# Shaping a minibinder interface for a ubiquinol-cytochrome c chaperone domain

The target is a ubiquinol-cytochrome c chaperone domain-containing protein from Alphaproteobacteria.

Target sequence: MRTYIRNIYKKIIEQSKKKFFFDVFFVPQKPETKIEIFQLNLIIVLWYMKKKKFKEDDITFLISIFLKDLELLCFEMGEAESRIPKKMRKMTENFYGRLISYSNQFDMILKKKKCEIIKRLRINFNDEKIQYDKYSKYLEMNIKHFNKIEKNDFENLSFYEFSK

Starting binder sequence: MLEEFKKLTIDQKKKKLGYVLGVILGMMDFMRKNGIDTKEDDKVLKELEELFKNVPPDHEVMEDLFEKQIDFQNSLIPKIVRFR

A model of the two together, with the target as the first chain:
């Protein structure tokens, strides 16, 4: 049980390092924007697990791994040690806000309804150079791809391969 | 998780306890802003905040508090996941 969740977390890390985020979507290579990429890929997986009715313990465990890593993320952002607890408080609140808002947008994508995914991306990345149309297409293709994955195939989870 | 915590110095343990409390507070902030009931959780939080404020430089006491914090953190996650 726990082993496969840790393997999924590793796959999220590997996906989040893909060069196309930086070379094609033009996401800046800053700690803050790299964390945003990681959170988005994690949220796709969490959305999928809830949609496919995975046990709450498995979803809880995956989230707990990320919450444990927040300390390392604060150091990568250059946060002063004395300010890390306050930063972790804000990052945690913001993560759950993102989880709800992106999950709602992902649901709208599947229902073929008008969504505000590009608006959410602009707010959260806060960068003018990012190709948000391409990023939103990446998210749409992954949502459709994940929706087709059966629960018993989850251990072999792979993200949609973005080509352009 | 406790295994890695046990290896830390007293100073490192104090900092880690502060970090976990920060995460807990962030979850509570989200829950309150979104109308998720926190009535019983607020009581547990107050207890954990007092325990942290008064925590002695003692490995066993800090390890016990860490376990309580992680158990509480894990009890909050399902409430937020269910909210959606």
């Amino acid at each position: 049980m726990r082993t496969y969740i840790r393997n999924i977390y590793k796959k999220i890390i590997e996906q989040s390092k893909k060069k196309f985020f930086f070379d094609v979507f033009f996401v800046p290579q800053k700690p803050e924007t790299k964390i945003e990429i990681f959170q988005l890929n994690l949220i796709i997986v969490l959305w999928y697990m809830k949609k496919k009715k995975f046990k709450e313990d498995d979803i809880t465990f995956l989230i707990s791994i990320f919450l444990k890593d927040l300390e390392l993320l604060c150091f990568e952002m250059g946060e002063a040690e004395s300010r890390i607890p306050k930063k972790m408080r804000k990052m945690t609140e913001n993560f759950y806000g993102r989880l709800i808002s992106y999950s709602n947008q992902f649901d709208m994508i599947l229902k073929k309804k008008k969504c505000e995914i590009i608006k959410r991306l602009r707010i959260n990345f806060n960068d003018e150079k990012i190709q948000y149309d391409k990023y939103s297409k990446y998210l749409e293709m992954n949502i459709k791809h994940f929706n087709k994955i059966e629960k018993n195939d989850f251990e072999n989870l792979s993200f949609y391969e973005f080509s352009k | 998780m406790l295994e890695e915590f046990k290896k830390l110095t007293i100073d490192q343990k104090k900092k880690k306890l502060g970090y976990v409390l920060g995460v807990i507070l962030g979850m509570m902030d989200f829950m309150r802003k979104n109308g998720i009931d926190t009535k019983e959780d607020d009581k547990v939080l107050k207890e954990l905040e007092e325990l942290f404020k008064n925590v002695p430089p003692d490995h066993e006491v800090m390890e016990d508090l860490f376990e309580k914090q992680i158990d509480f953190q894990n009890s909050l996650i399902p409430k937020i996941v269910r909210f959606r």

Every structure and every change in binding described here comes from computation, not measurement.

## The binder's second and fourth helices

What happens when D29Y/P78Y puts a tyrosine on each of these helices? Computed binding goes down, and the starting design remains the baseline. Tyr29 still rests against the target's Glu93 but lacks the aspartate's salt bridge to Arg89, and the binder's Lys33 loses its own bridge to Glu93. Where Pro78 only grazes the target, Tyr78 lies against its Glu56, Asp57 and Thr60 and hydrogen-bonds to Asp57. The lost charge pairs may outweigh that gain, but neither mutation can be blamed alone.

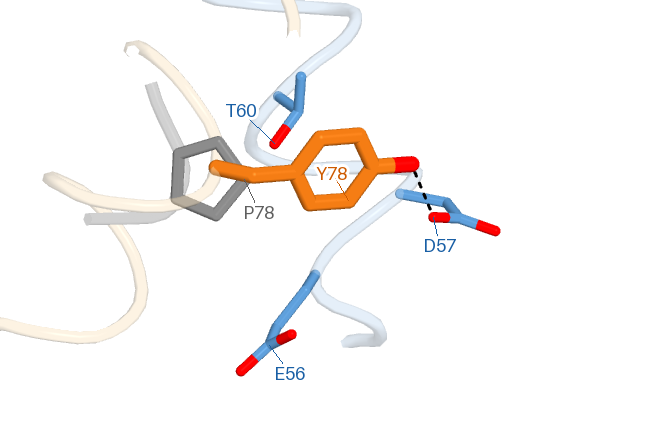
P78Y, with the old side chain in gray, the new one in orange and the target's Glu56, Asp57 and Thr60 in blue. The close-ups each come from a single predicted structure, whose polar contacts are dashed; some don't hold up in repeat predictions, and the text doesn't count them.

How does R82P fare, near the end of the fourth helix? It is predicted to be deleterious. The arginine's salt bridge to target Glu56 disappears, and the backbone hydrogen bond to target Lys50 passes from Val81 to Pro82. The binder's Phe83 also leaves target Ile100 for Glu56 and Ile59, suggesting that proline's rigid backbone repositions the whole tail.

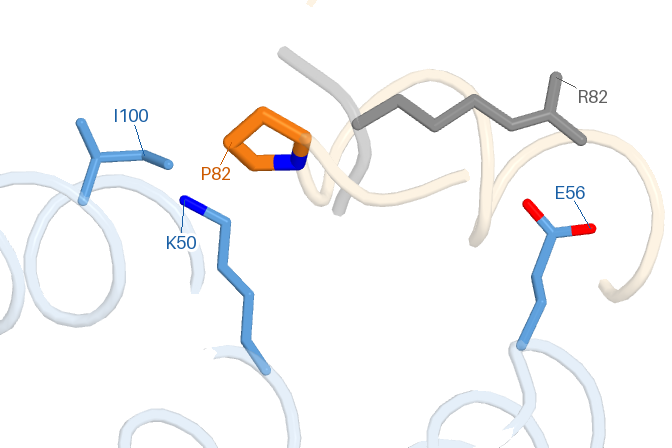
R82P beside the target's Lys50, Glu56 and Ile100.

What does an aromatic ring do in the second helix, as M27F? Predicted affinity decreases. Met27 touches target Tyr96, while Phe27 reaches Leu67 and Thr92 as well. However, the binder's Phe30 loses contact with target Ile100, so the ring may win its new contacts by disturbing its neighbor's fit.

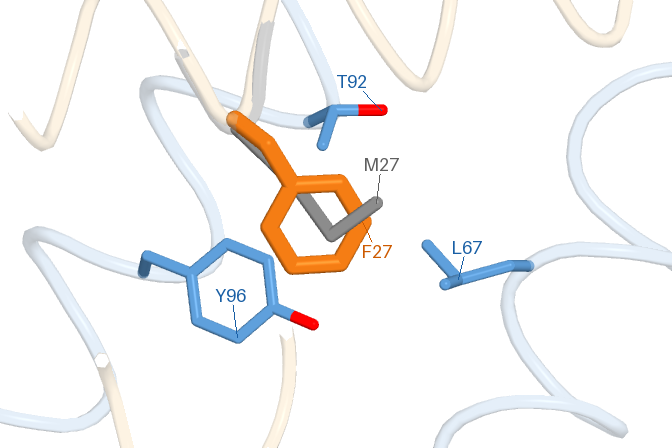
M27F with the target's Leu67, Thr92 and Tyr96.

## Along the second helix

And a proline earlier in this helix, K15P? The mutation is predicted to be neutral and is not kept. Lys15 lies against target Glu81 and forms a salt bridge with it, whereas proline hardly reaches it. That charge pair appears dispensable.

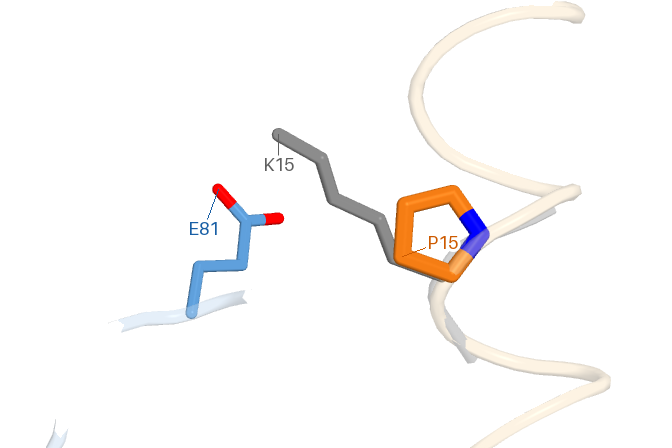
K15P next to the target's Glu81.

What follows from adding two acids together, Y19E/G22E? Computed binding goes up, and this design becomes the baseline. Tyr19 contacts the target's Glu71, Ile84, Pro85 and Met88. Glu19 keeps only Met88 and the similarly charged Glu71, while Glu22 settles against Pro85, which glycine merely skims. Elsewhere, the binder's Ile77 loses target Ser64 and Leu67. These contacts do not readily explain the gain, and the round cannot tell us which mutation is responsible.

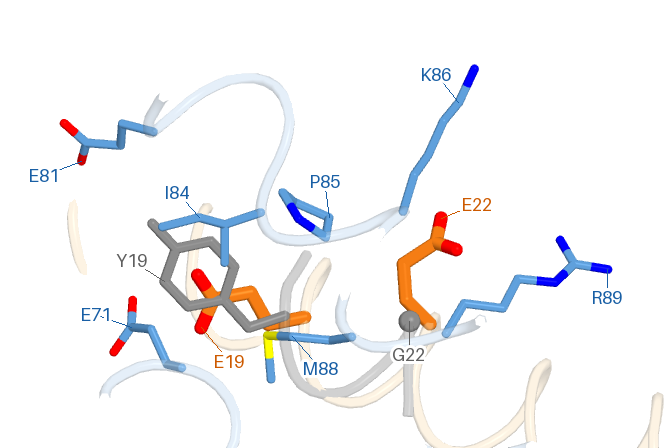
Y19E/G22E among target residues including Glu71, Ile84, Pro85 and Met88.

Does reversing one of those charges with E19R matter? Predicted affinity is about the same, so Glu19 stays. Arginine replaces the like-charge pairing with salt bridges to the target's Glu71 and Glu81 and also touches Ile84, while the binder's Lys15 stops leaning on Glu81. Salt bridges exposed to water often yield little net energy, which may be the case here.

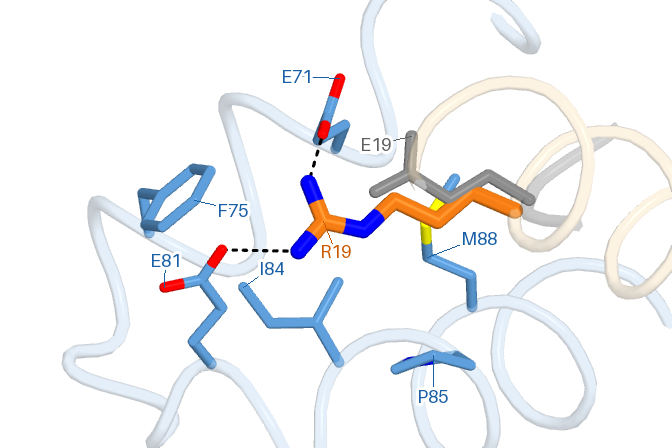
E19R with the target's Glu71, Glu81, Ile84 and Met88.

Where does M27A, a cut down to a methyl group, leave us? Predicted affinity is higher, and Ala27 joins the baseline. Like methionine, alanine touches target Tyr96, and the binder's Val81 now also nestles against target Lys50. Alanine comes out ahead of methionine, which earlier came out ahead of phenylalanine, so a small side chain here plausibly lets the binder seat more comfortably.

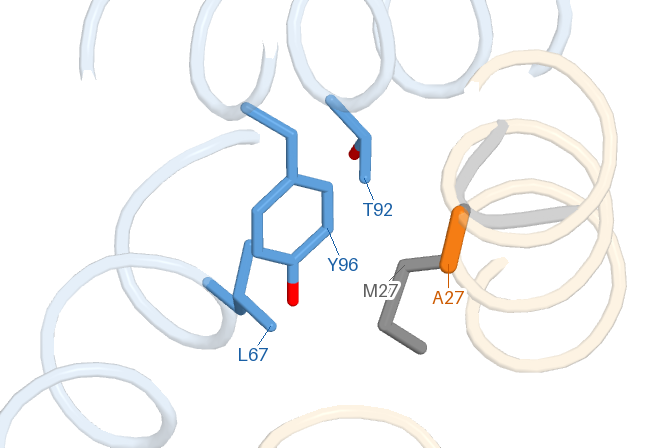
M27A near the target's Leu67, Thr92 and Tyr96.

## The binder's tail and the middle of the second helix

What of K15R/R84L, which changes both the second helix and the last residue? Computed binding holds about level, and the pair is set aside. Arg15 keeps the lysine's salt bridges to the target's Glu71 and Glu81 and adds a hydrogen bond to the Glu81 backbone. Leu84 gives up the arginine's bridge to target Asp107 and hydrogen bond to Ser103, keeping Ile100 and gaining packing with Lys50 and Leu99. Nonpolar contact may be standing in for polar contact, although the mutations could also offset each other.

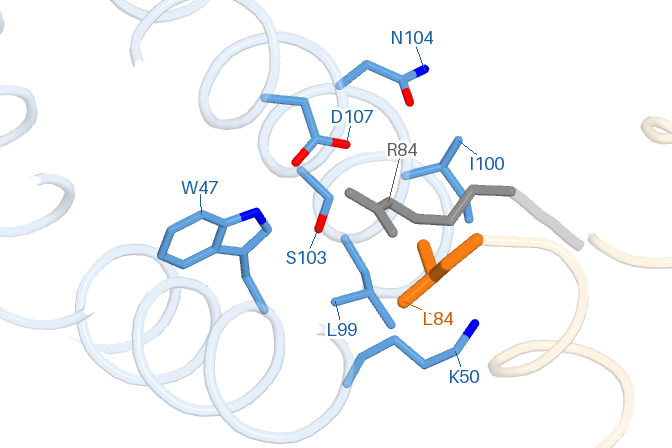
R84L among target residues including Lys50, Leu99, Ile100, Ser103 and Asp107.

What is the effect of removing a charge with D29Q? It is predicted to be neutral, and Asp29 is retained. Glutamine still touches target Glu93, now without like-charge repulsion, but loses the salt bridge to Arg89. The binder's Glu22 takes up that bridge, which may cover the loss.

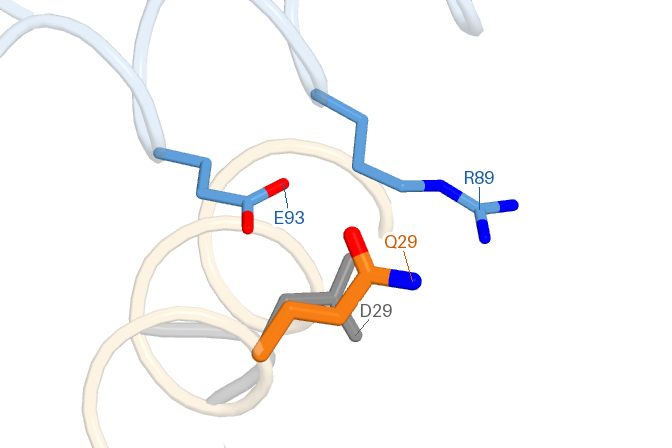
D29Q with the target's Arg89 and Glu93.

How does a flexible chain compare with a ring, in F30M? Predicted affinity is essentially unchanged, and Phe30 stays. Methionine preserves contact with the target's Glu93, Tyr96 and Ile100 but not Gly97, and the binder's Arg84 slips off Ile100. Either large hydrophobic side chain seems able to cover this patch.

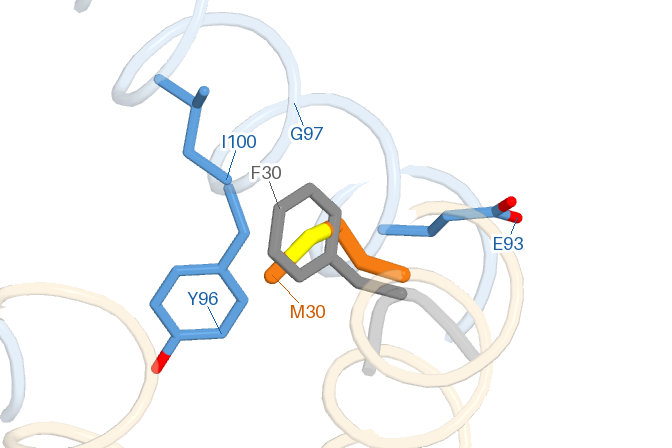
F30M beside the target's Glu93, Tyr96, Gly97 and Ile100.

Does one extra carbon, V23L, make a difference? Computed binding scarcely moves, so the baseline keeps valine. Both side chains meet the target's Leu67 and Met88, but leucine loses Thr92, and the binder's Arg84 lets go of target Ile100 and the Ser103 backbone. The shared hydrophobic contacts may be what counts.

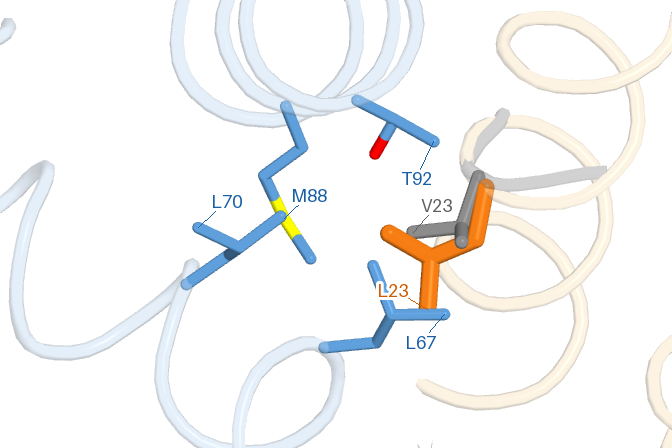
V23L with the target's Leu67, Leu70, Met88 and Thr92.

## Around the edges of the interface

How does E19R behave now that Ala27 is in place? Again it is predicted to be neutral and is not adopted. Arginine once more bridges to the target's Glu71 and Glu81 and reaches Ile84, while the binder's Lys15 loses its bridge to Glu71 and its packing with Glu81. The two basic residues may be competing for the same acids.

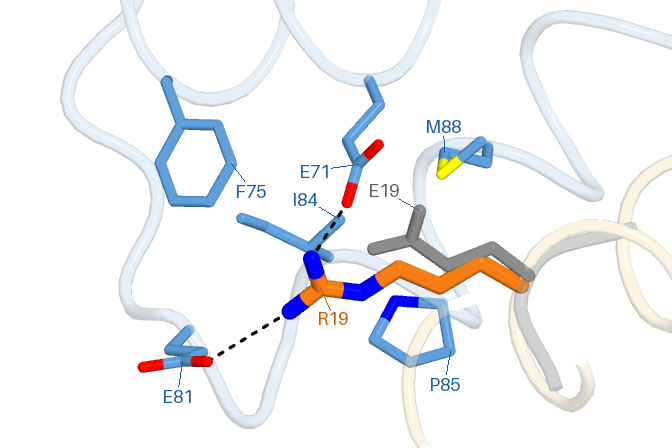
E19R near the target's Glu71, Glu81, Ile84 and Met88.

What comes of D64K/R84M, in the fourth helix and the tail? Predicted affinity stays much as it is, and so does the baseline sequence, which takes neither mutation. Position 64 makes no lasting contact with the target as either residue. Met84 exchanges the arginine's polar links to target Ser103 and Asp107 for packing with Leu46, Trp47, Lys50 and Leu99 and a backbone hydrogen bond to Lys50. Meanwhile the binder's Val81 and Phe83 lose packing with target Lys50 and Ile100, respectively, so the tail appears to trade one set of contacts for another.

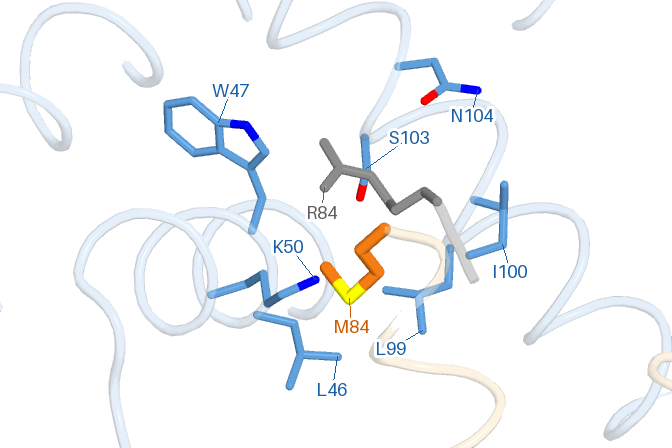
R84M among target residues including Leu46, Trp47, Lys50, Leu99 and Ile100.

And L25M, back on the second helix? There is no clear change in computed binding, so Leu25 remains. Both residues lie against target Arg89, probably offering it similar nonpolar surface.

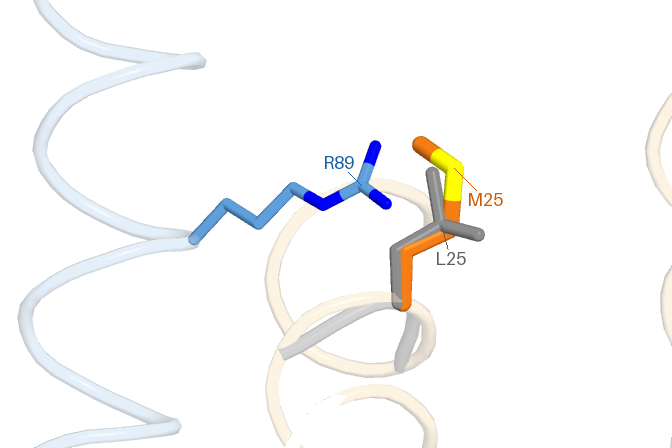
L25M next to the target's Arg89.

What happens when P78G swaps a rigid residue for a flexible one in the fourth helix? The swap is predicted to be neutral and is left out. Glycine, like proline, only brushes the target's Glu56 and Thr60. The binder's Ile77 regains target Ser64 and Leu67, and its Arg82 leans on target Glu56, but packing with target Lys50 and a hydrogen bond to Ser103 are lost. These shifts may cancel.

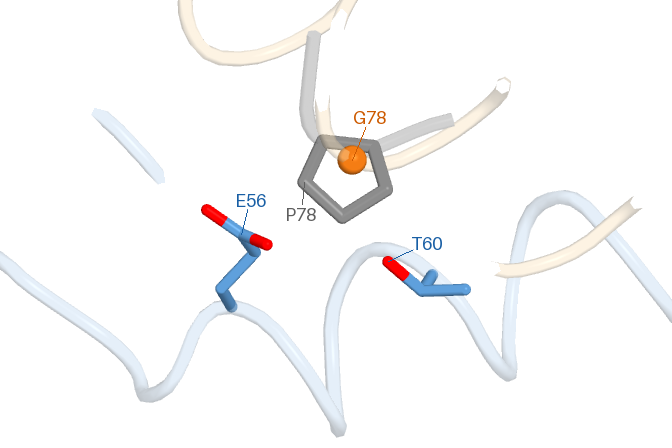
P78G beside the target's Glu56 and Thr60.

## The interface as a whole

The best design carries Y19E/G22E/M27A, and its predicted affinity is higher than that of the starting binder.

Final binder sequence: MLEEFKKLTIDQKKKKLGEVLEVILGAMDFMRKNGIDTKEDDKVLKELEELFKNVPPDHEVMEDLFEKQIDFQNSLIPKIVRFR

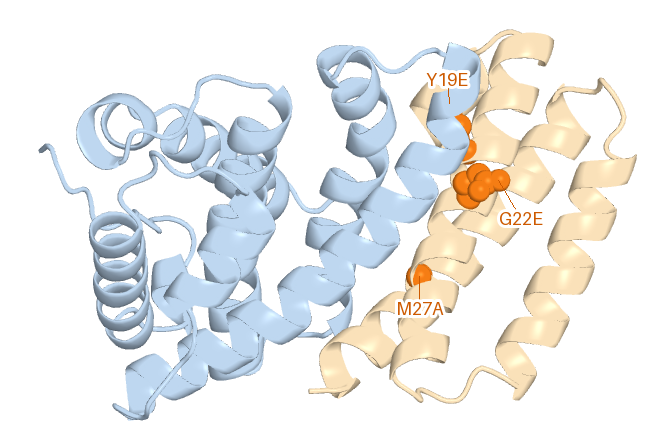
The final complex, with the target in pale blue, the binder in pale orange and the side chains changed by Y19E/G22E/M27A as orange spheres.

So what does this target want? The predictions favor a hydrophobic face on the binder's second helix: valine or leucine at 23 against target Leu67 and Met88, a small alanine at 27 against Tyr96, and phenylalanine or methionine at 30 against Tyr96 and Ile100. They also favor glutamates at 19 and 22 together over tyrosine and glycine, although arginine serves about as well at 19.

On the fourth helix, the modelled interface uses the binder's nonpolar Ile77, Ile80, Val81 and Phe83, none of them mutated here, with Arg82 paired to target Glu56. Binder positions 15, 25 and 84 appear tolerant, and extra salt bridges to target Glu71 and Glu81 bring no predicted gain. The predictions disfavor a bulky ring at 27, proline at 82, and tyrosines at 29 and 78 in combination.